The target is a prepilin-type cleavage/methylation domain-containing protein from an unclassified Synechococcus.

Target sequence: MTLVEVMVSSVVFALAANGSAQLWGSAMAWNHRAEQRQELLSQLDLVLLQRERALRVAAAGVTAPMSCGAAAAWMDLQLSAAGGPVPEGVTLTTDAGETDGAGALWLTATADGLERKRLFAPAAHGLCRP

Starting nanobody, numbered sequentially along the chain: QVQLQESGGGLVQPGGSLRLSCAASGFTSDLSMIGWVRQAPGEGREWVSAITWNFGFKYYADSVKGRFTIARDNVKNTLYLLMDSLKSDDTAVYYCAREEFSEGIGRPEKIYWGQGTQVTVSS

Backbone model:
Amino acid sequence: MTLVEVMVSSVVFALAANGSAQLWGSAMAWNHRAEQRQELLSQLDLVLLQRERALRVAAAGVTAPMSCGAAAAWMDLQLSAAGGPVPEGVTLTTDAGETDGAGALWLTATADGLERKRLFAPAAHGLCRP
Amino acid sequence: QVQLQESGGGLVQPGGSLRLSCAASGFTSDLSMIGWVRQAPGEGREWVSAITWNFGFKYYADSVKGRFTIARDNVKNTLYLLMDSLKSDDTAVYYCAREEFSEGIGRPEKIYWGQGTQVTVSS
């Protein structure tokens, strides 16, 4: 084995080891970002779930029939103001659903550019008959 | 205490327009809806339009959809009802009303009423 062969082999090994470390570091950073993203999405889902629970509790106390349009307004009120504190950095909004005459709402939870949304229909909560 | 004062009623010809205002004060709860109820002579009260306080979701009765517009100015604490394409059937006393709810209870705990403003649509 020549000195040149030993030197070339050592350089090739060092380049391969460095390239592997950089790939490993990039994979670890990517995995950490994915975990943070998934945890945030889970927090958004929890916020929506707690608002749905608050809505179910309030709906159980409604005994008088109302139109589906009026029921949608009532649901918007309950979803916006009931269900406990909203975590820092989370924004809740509602939008009218695209169900003519049924009076549905989208509730959207947004944080750090991520969003989760849930459709709420008054008829599904027994508040009206479409 | 919650106070509601309506203004802007009057006499208008069919097809005309009118804007009602409701000056509101003393609000203590975000769990509330505010809107307009009308009562024609010899008839019961009818919700015309309402808006939720936090997200601003708007409700309209079928008889007024496309003709009436509800709006709220949170800075001035004022509710508006813009009435276009008025018909003789719209003749009524218009009341500003606010329903307040308690968390977890589906029926209003308190209902506040204004004194009413007369709207007359006649040629």
């Amino acid at each position: 084995m020549t000195l040149v062969e030993v030197m070339v082999s050592s350089v090739v090994f060092a380049l391969a080891a460095n390239g592997s470390a950089q790939l490993w570091g990039s994979a670890m950073a990517w995995n950490h970002r994915a975990e943070q993203r998934q945890e945030l999405l889970s927090q958004l889902d929890l916020v929506l779930l707690q608002r749905e629970r608050a809505l179910r509790v309030a709906a159980a106390g409604v005994t008088a029939p109302m139109s589906c349009g009026a029921a949608a307004a009532w649901m918007d009120l309950q979803l916006s103001a009931a269900g406990g504190p909203v975590p820092e950095g989370v924004t809740l909004t509602t939008d009218a659903g695209e169900t003519d005459g049924a009076g549905a709402l989208w509730l959207t939870a947004t944080a750090d550019g991520l969003e989760r949304k849930r459709l709420f229909a008054p008829a599904a909560h027994g508040l009206c008959r479409p | 205490q919650v106070q509601l004062q309506e203004s802007g009623g009057g006499l208008v010809q069919p097809g005309g327009s009118l804007r009602l205002s409701c000056a509101a004060s003393g609000f203590t709860s975000d769990l509330s809806m505010i809107g307009w109820v009308r009562q024609a002579p010899g008839e019961g009260r009818e919700w015309v339009s309402a808006i939720t306080w936090n997200f601003g979701f708007k409700y309209y009765a079928d008889s007024v959809k496309g003709r009436f517009t509800i709006a709220r100015d949170n800075v001035k604490n004022t509710l508006y009802l813009l009435m276009d394409s008025l018909k003789s059937d719209d003749t009524a006393v218009y009341y500003c009303a606010r329903e307040e709810f308690s968390e977890g209870i589906g029926r209003p705990e308190k209902i506040y009423w204004g004194q009413g403003t007369q709207v007359t649509v006649s040629s």

All structures and binding effects described here were computed, and none was measured.

## Candidate 1: I105→P

Predicted binding to the target under I105→P was impaired. In the binder's CDR3, isoleucine had only grazed target A58 and Q78, yet with proline the binder could not be placed reliably. Proline restricts the backbone, so the cost may have come from loop shape. The starting sequence remained the working design.

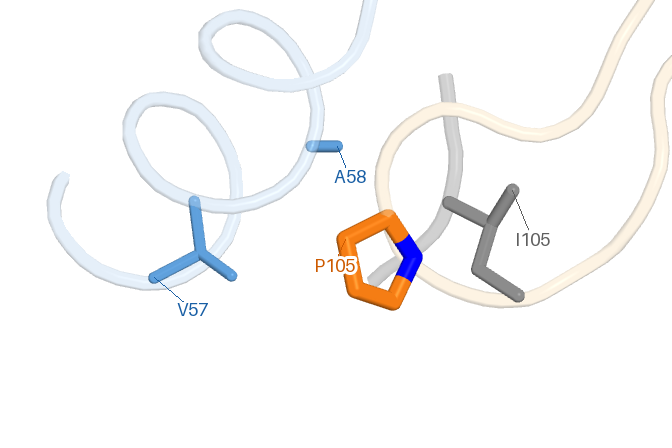
I105→P near target V57 and A58, with the old side chain in gray, the new one in orange and target residues in blue. These views use one predicted model apiece and draw its polar contacts as dashes; the discussion ignores those that don't recur across predictions.

## Candidate 2: M33→L and F57→N

Judged against the working design, M33→L with F57→N conferred greatly improved predicted binding. In CDR1, leucine kept methionine's contacts with target A73 and L77 and added W74. In CDR2, phenylalanine had rested against target A72, A73, D76 and L105, whereas asparagine hydrogen-bonded to D76 and T94.

Binder W47 gained contact with target G69 and A70, and binder Y59 shifted from G69 to A72. Target D76 lost its hydrogen bond from binder T52 and its contact with binder F55. Better nonpolar packing and new polar pairing could both have helped, and neither edit was isolated. Both were carried forward.

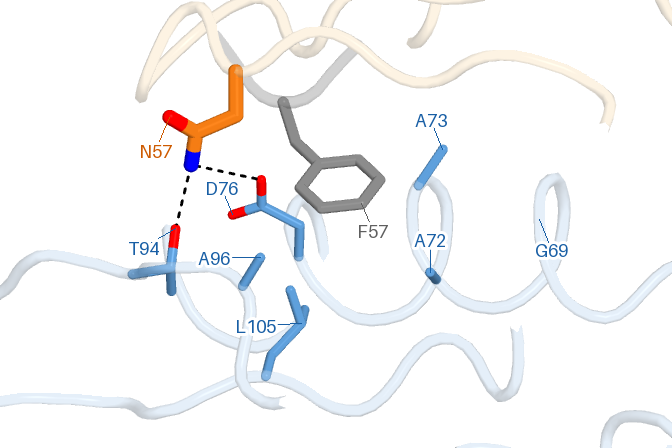
F57→N among target A72, A73, D76, T94 and L105.

## Candidate 3: R107→D

Next came R107→D. It was predicted to help binding. In the working design, this CDR3 arginine only brushed target G61. Aspartate settled against V62 and T63 in a target loop and hydrogen-bonded to both the backbone and side chain of T63. A short hydrogen-bond acceptor apparently suited that loop better than a long, flexible donor. The edit joined the working design.

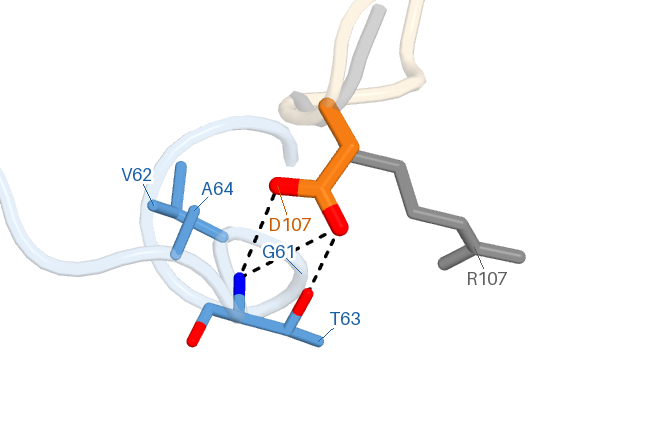
R107→D beside target G61, V62, T63 and A64.

## Candidate 4: L31→I and T52→N

Modelled binding under L31→I and T52→N was roughly preserved. Isoleucine in CDR1 kept leucine's contact with target A81 but lost L77. Asparagine in CDR2 stayed against target D76 and added hydrogen bonds to D76 and S80.

Binder E99 reached target L77, and binder F101 reached Q78 and A81. However, binder L33 and F101 both left target W74, and binder E103 left A82. The gains and losses may have cancelled, and neither edit was kept.

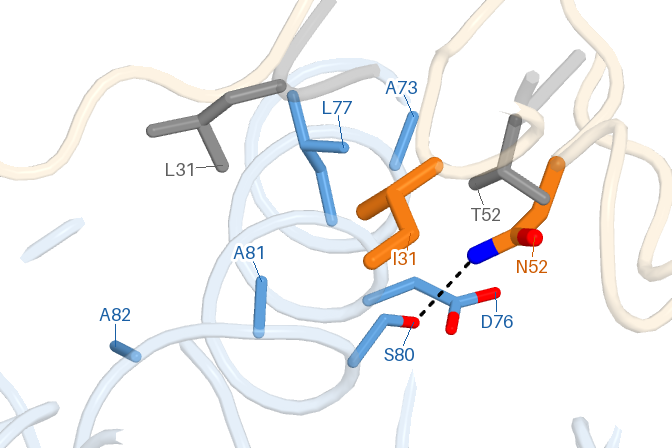
T52→N and L31→I with target D76, L77, S80 and A81.

## Candidate 5: I105→P

Compared with the current working design, I105→P gave greatly diminished predicted binding. Isoleucine had made only glancing contact with target Q78, and the proline variant again had no dependable placement. A loss in both backgrounds suggested that CDR3 needed a backbone conformation that proline disfavored. I105 stayed.

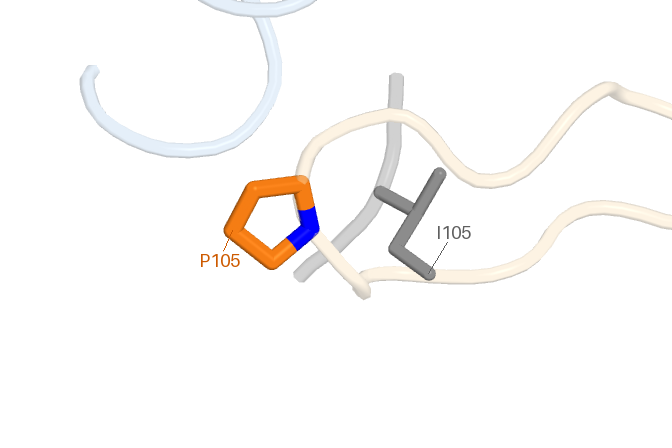
I105→P laid onto the earlier design's pose, with no target residue near enough to draw.

## Candidate 6: N57→T

The next edit was N57→T. It left computed binding about the same. Threonine kept the hydrogen bonds to the side chain and backbone of target T94, gave up the bond to D76, and lay against T94, D95 and A96. Binder T52 and N54 gained hydrogen bonds to target D76 and S80, respectively, while binder E103 lost target A82 and G83. Either small polar residue seemed able to serve T94, with neighbors compensating. N57 was retained.

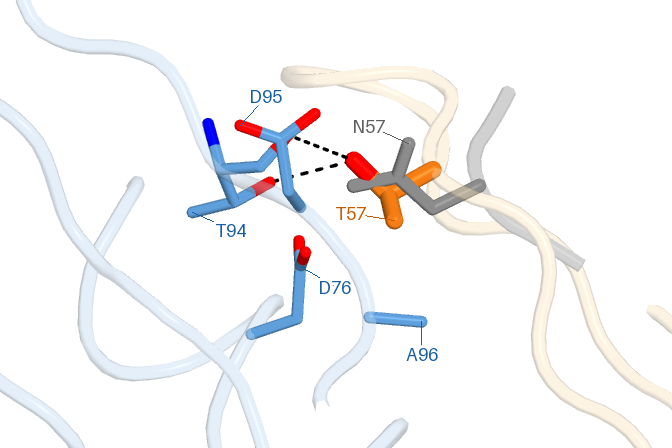
N57→T beside target D76, T94, D95 and A96.

## Candidate 7: L33→R

Predicted binding under L33→R was severely impaired. Leucine had fitted against target A73, W74 and L77, a nonpolar patch on a helix, and arginine yielded no trustworthy complex. Burying a long, charged side chain on that patch was probably costly. The edit was dropped.

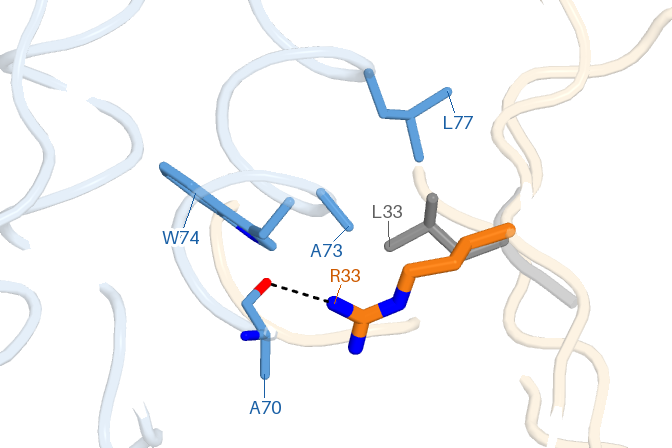
L33→R with target A70, A73, W74 and L77.

## Candidate 8: Y59→Q

Judged against the working design, Y59→Q conferred much weaker modelled binding. The CDR2 tyrosine had covered target A72, A73, D76 and A96 and hydrogen-bonded to D76. With glutamine, the binder's position became uncertain. Glutamine can form hydrogen bonds, but it presumably could not replace the ring's broad surface over the small alanines. Y59 stayed.

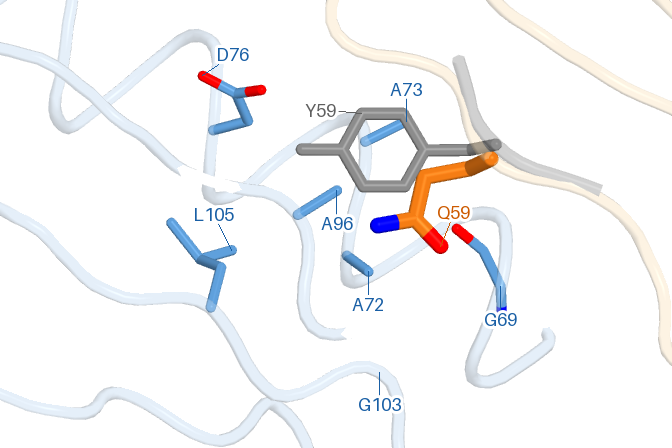
Y59→Q laid onto the earlier design's pose, near target A72, A73, D76 and A96.

## Candidate 9: S32→W

Then came S32→W. It was predicted to hurt binding. Serine and tryptophan alike only skimmed target L77 from CDR1, so the extra bulk added little. Binder L31 lost target L77, binder L33 and F101 lost W74, and F101 instead met target Q78, A81 and A82. The large ring may have displaced its neighbors, although similar losses had carried no net cost in candidate 4, so the contacts did not fully explain the result. The edit was discarded.

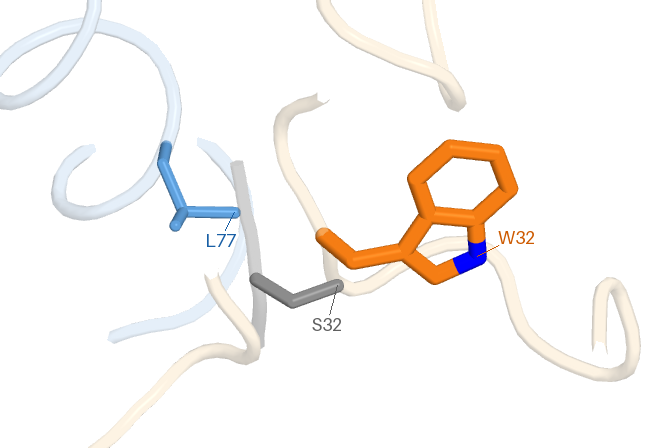
S32→W next to target L77.

## Candidate 10: K58→I and F101→M

Computed binding under K58→I and F101→M was sharply impaired. K58 in CDR2 had made no consistent target contact, while F101 in CDR3 had pressed against target W74 and L77. The variant could not be positioned with confidence. Losing the aromatic ring was a plausible cause, but an indirect effect of isoleucine on CDR2 could not be excluded. Neither edit was kept.

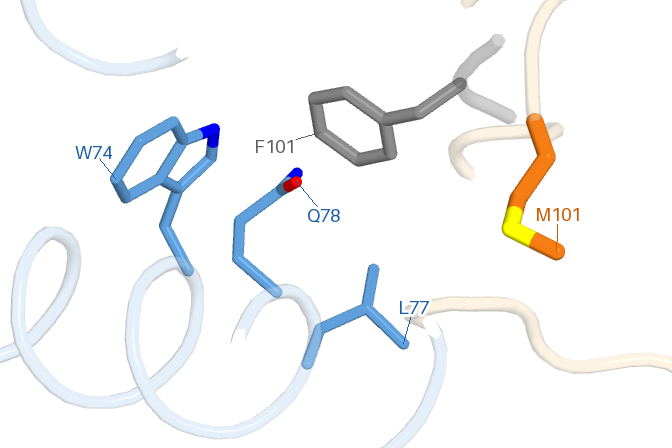
F101→M laid onto the earlier design's pose, with target W74, L77 and Q78.

## Candidate 11: T52→R

Relative to the working design, T52→R conferred greatly diminished predicted binding. Threonine had sat against target D76, and no reliable arrangement emerged with arginine. Although arginine can pair with aspartate, this site probably lacked room for it, which fitted the earlier tolerance of the smaller asparagine. T52 remained.

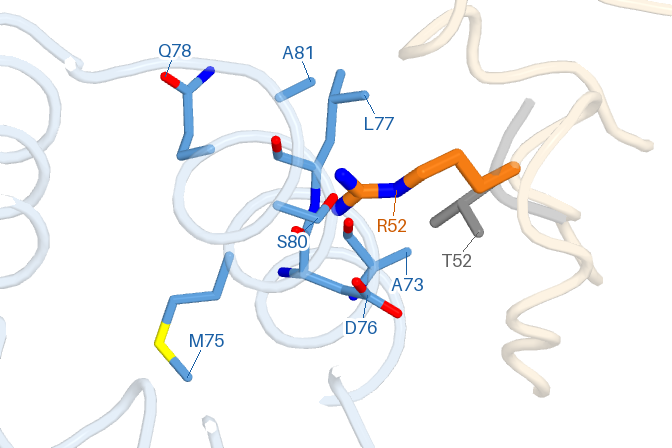
T52→R laid onto the earlier design's pose, among target A73, D76, L77 and S80.

## Candidate 12: Y59→R

Y59→R followed. It hurt modelled binding badly. Tyrosine's packing around target A72 and A73 and its hydrogen bond to D76 gave way to an unsettled complex. A positive charge near D76 was evidently no substitute. Taken with the glutamine result, this suggested that the site favored a flat ring over a flexible polar chain. The working design kept Y59.

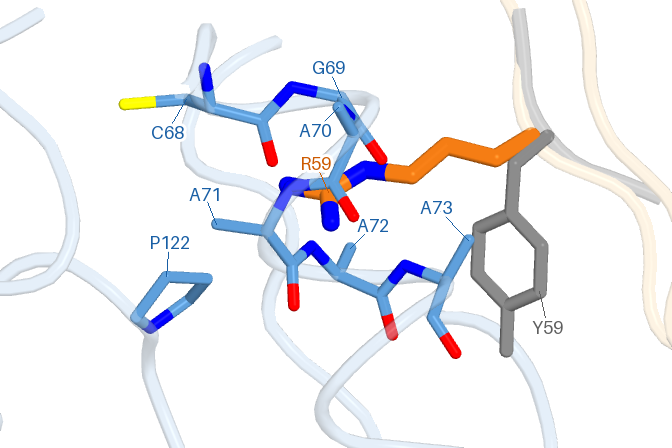
Y59→R laid onto the earlier design's pose, near target G69, A70, A72 and A73.

## Candidate 13: I105→L and D107→P

Predicted binding under I105→L and D107→P was strongly impaired. Leucine reached target A58, where isoleucine had only grazed Q78, but proline lost aspartate's hold on target V62 and T63. Binder L33 also lost target W74, and binder E103 lost A82 and G83, although binder N54 gained a hydrogen bond to S80. Removing the T63 hydrogen bonds probably contributed, given candidate 3, but the edits were not separated. Both were dropped.

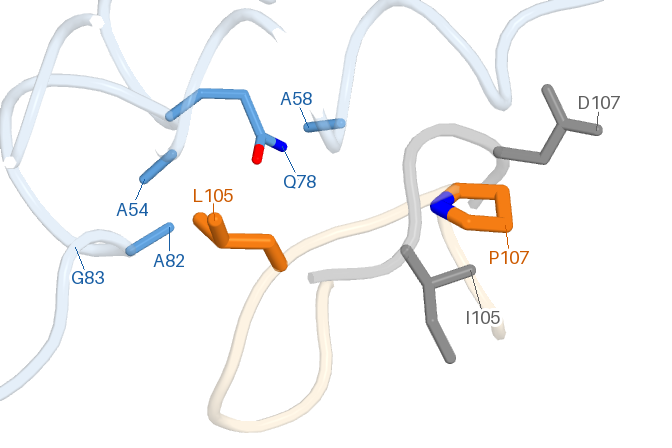
I105→L and D107→P, with the old binder laid onto the new pose, near target A58, Q78, A82 and G83.

## Candidate 14: F55→Y

Judged against the working design, F55→Y conferred essentially no change in computed binding. The CDR2 ring still touched target S80, and tyrosine added contact with T93 and a hydrogen bond to the L92 backbone. Binder L31 gained target A82, while binder E103 lost its bond to the G83 backbone. The added contacts brought no clear net benefit, and the edit was not adopted.

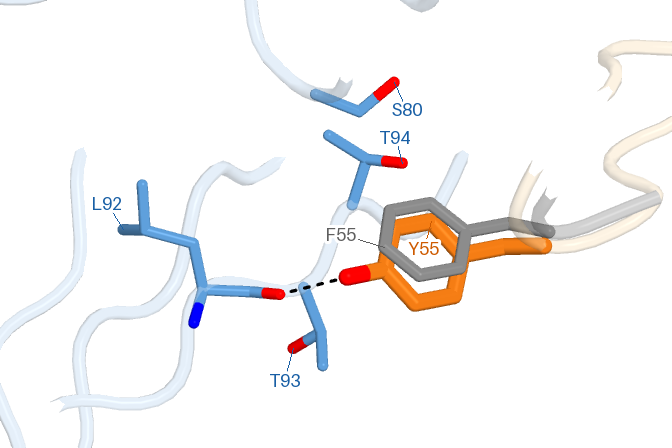
F55→Y beside target S80, L92, T93 and T94.

## Candidate 15: S32→P

The next candidate carried S32→P. It was predicted to hurt binding greatly. Serine had scarcely met target L77, yet proline left the binder without a credible placement. Since tryptophan had also been unfavorable, a small, unconstrained residue here may have helped position its binder neighbors L31 and L33. S32 stayed.

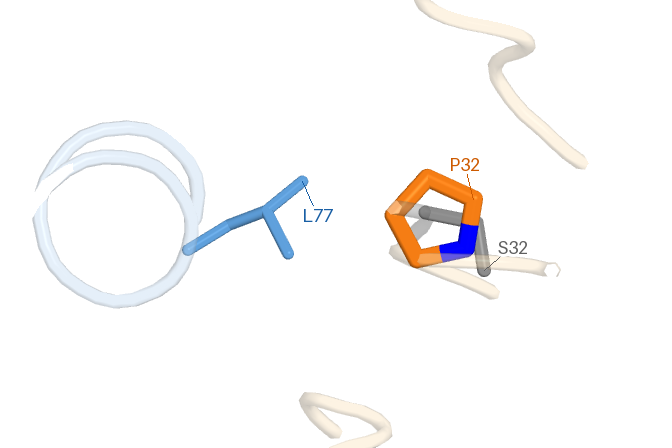
S32→P next to target L77.

## Candidate 16: F55→N

Modelled binding under F55→N was improved. Phenylalanine had simply leaned on target S80, whereas asparagine hydrogen-bonded to D76, S80 and T94. Binder N54 gained a hydrogen bond to target S80 and contact with A81, and binder L31 reached A82. Binder N57 lost its packing against target D76 but kept the hydrogen bond. A compact amide, able to donate and accept hydrogen bonds, seemed to match this polar cluster better than either aromatic ring. The edit was carried forward.

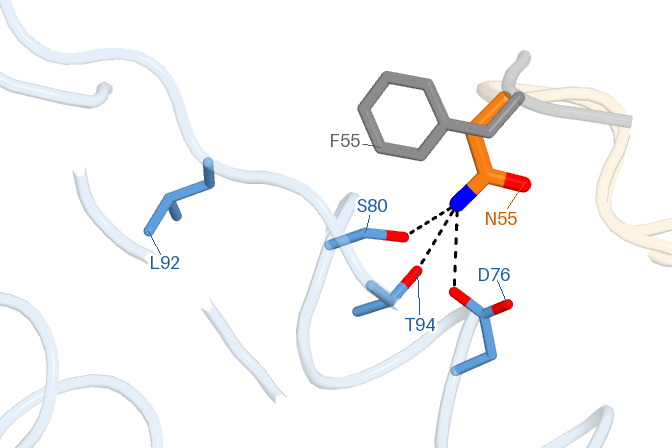
F55→N among target D76, S80, L92 and T94.

## Candidate 17: D30→Y

Compared with the working design, D30→Y conferred no appreciable change in predicted binding. Aspartate in CDR1 had lightly brushed target L77, and tyrosine rested on A81 with no other contacts changing. The position was probably too peripheral for that contact to matter. D30 was retained.

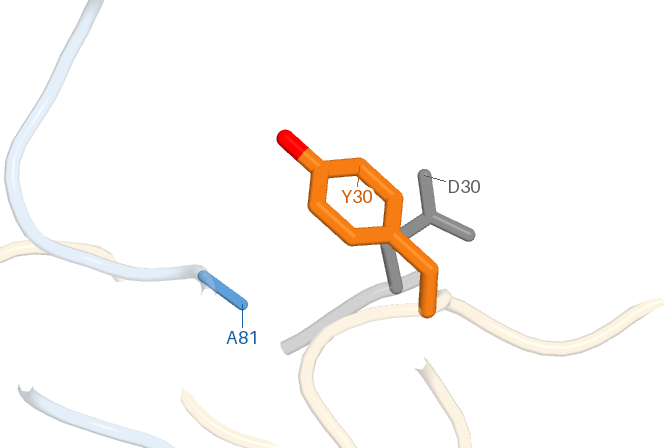
D30→Y beside target A81.

## The final design and the target's preferences

Candidate 16 was the best design overall, carrying M33→L, F55→N, F57→N and R107→D. Its predicted binding was far better than that of the start, and its interface was modelled with confidence.

Final sequence: QVQLQESGGGLVQPGGSLRLSCAASGFTSDLSLIGWVRQAPGEGREWVSAITWNNGNKYYADSVKGRFTIARDNVKNTLYLLMDSLKSDDTAVYYCAREEFSEGIGDPEKIYWGQGTQVTVSS

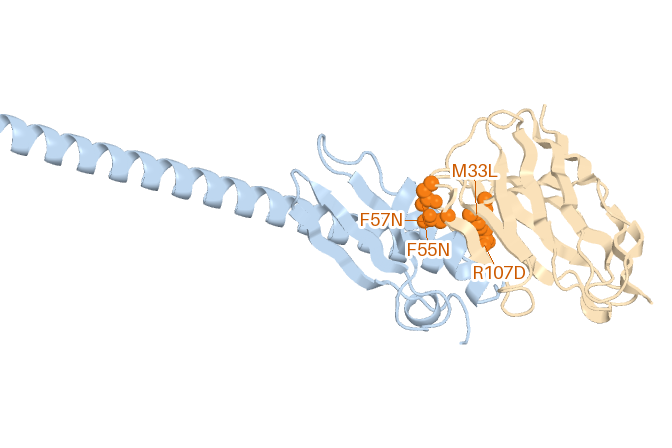
The whole final complex, with the target in pale blue, the binder in pale orange and side chains that differ from the start as orange spheres.

The predictions favored nonpolar side chains along the target's helical face. Binder L33 and F101 covered target W74 and L77, binder L31 extended to A81 and A82, and framework W47 met target G69 and A70. At binder position 59 they favored tyrosine, which combined packing over target A72 and A73 with a hydrogen bond to D76.

Around target D76, S80 and T94, they favored small polar residues in CDR2: T52, N54, N55 and N57, with threonine about as good at 57. At binder position 107 they favored aspartate, hydrogen-bonded to target T63.

The predictions argued against arginine at binder positions 33, 52 and 59, glutamine at 59, tryptophan at 32, and proline at 32 or 105, even though those last positions hardly touched the target. F101→M and D107→P were also suspect, though each appeared only alongside another edit. Tyrosine at 30 or 55 added contacts without a predicted gain, so matching the local chemistry while preserving loop shape appeared to matter more than adding contact.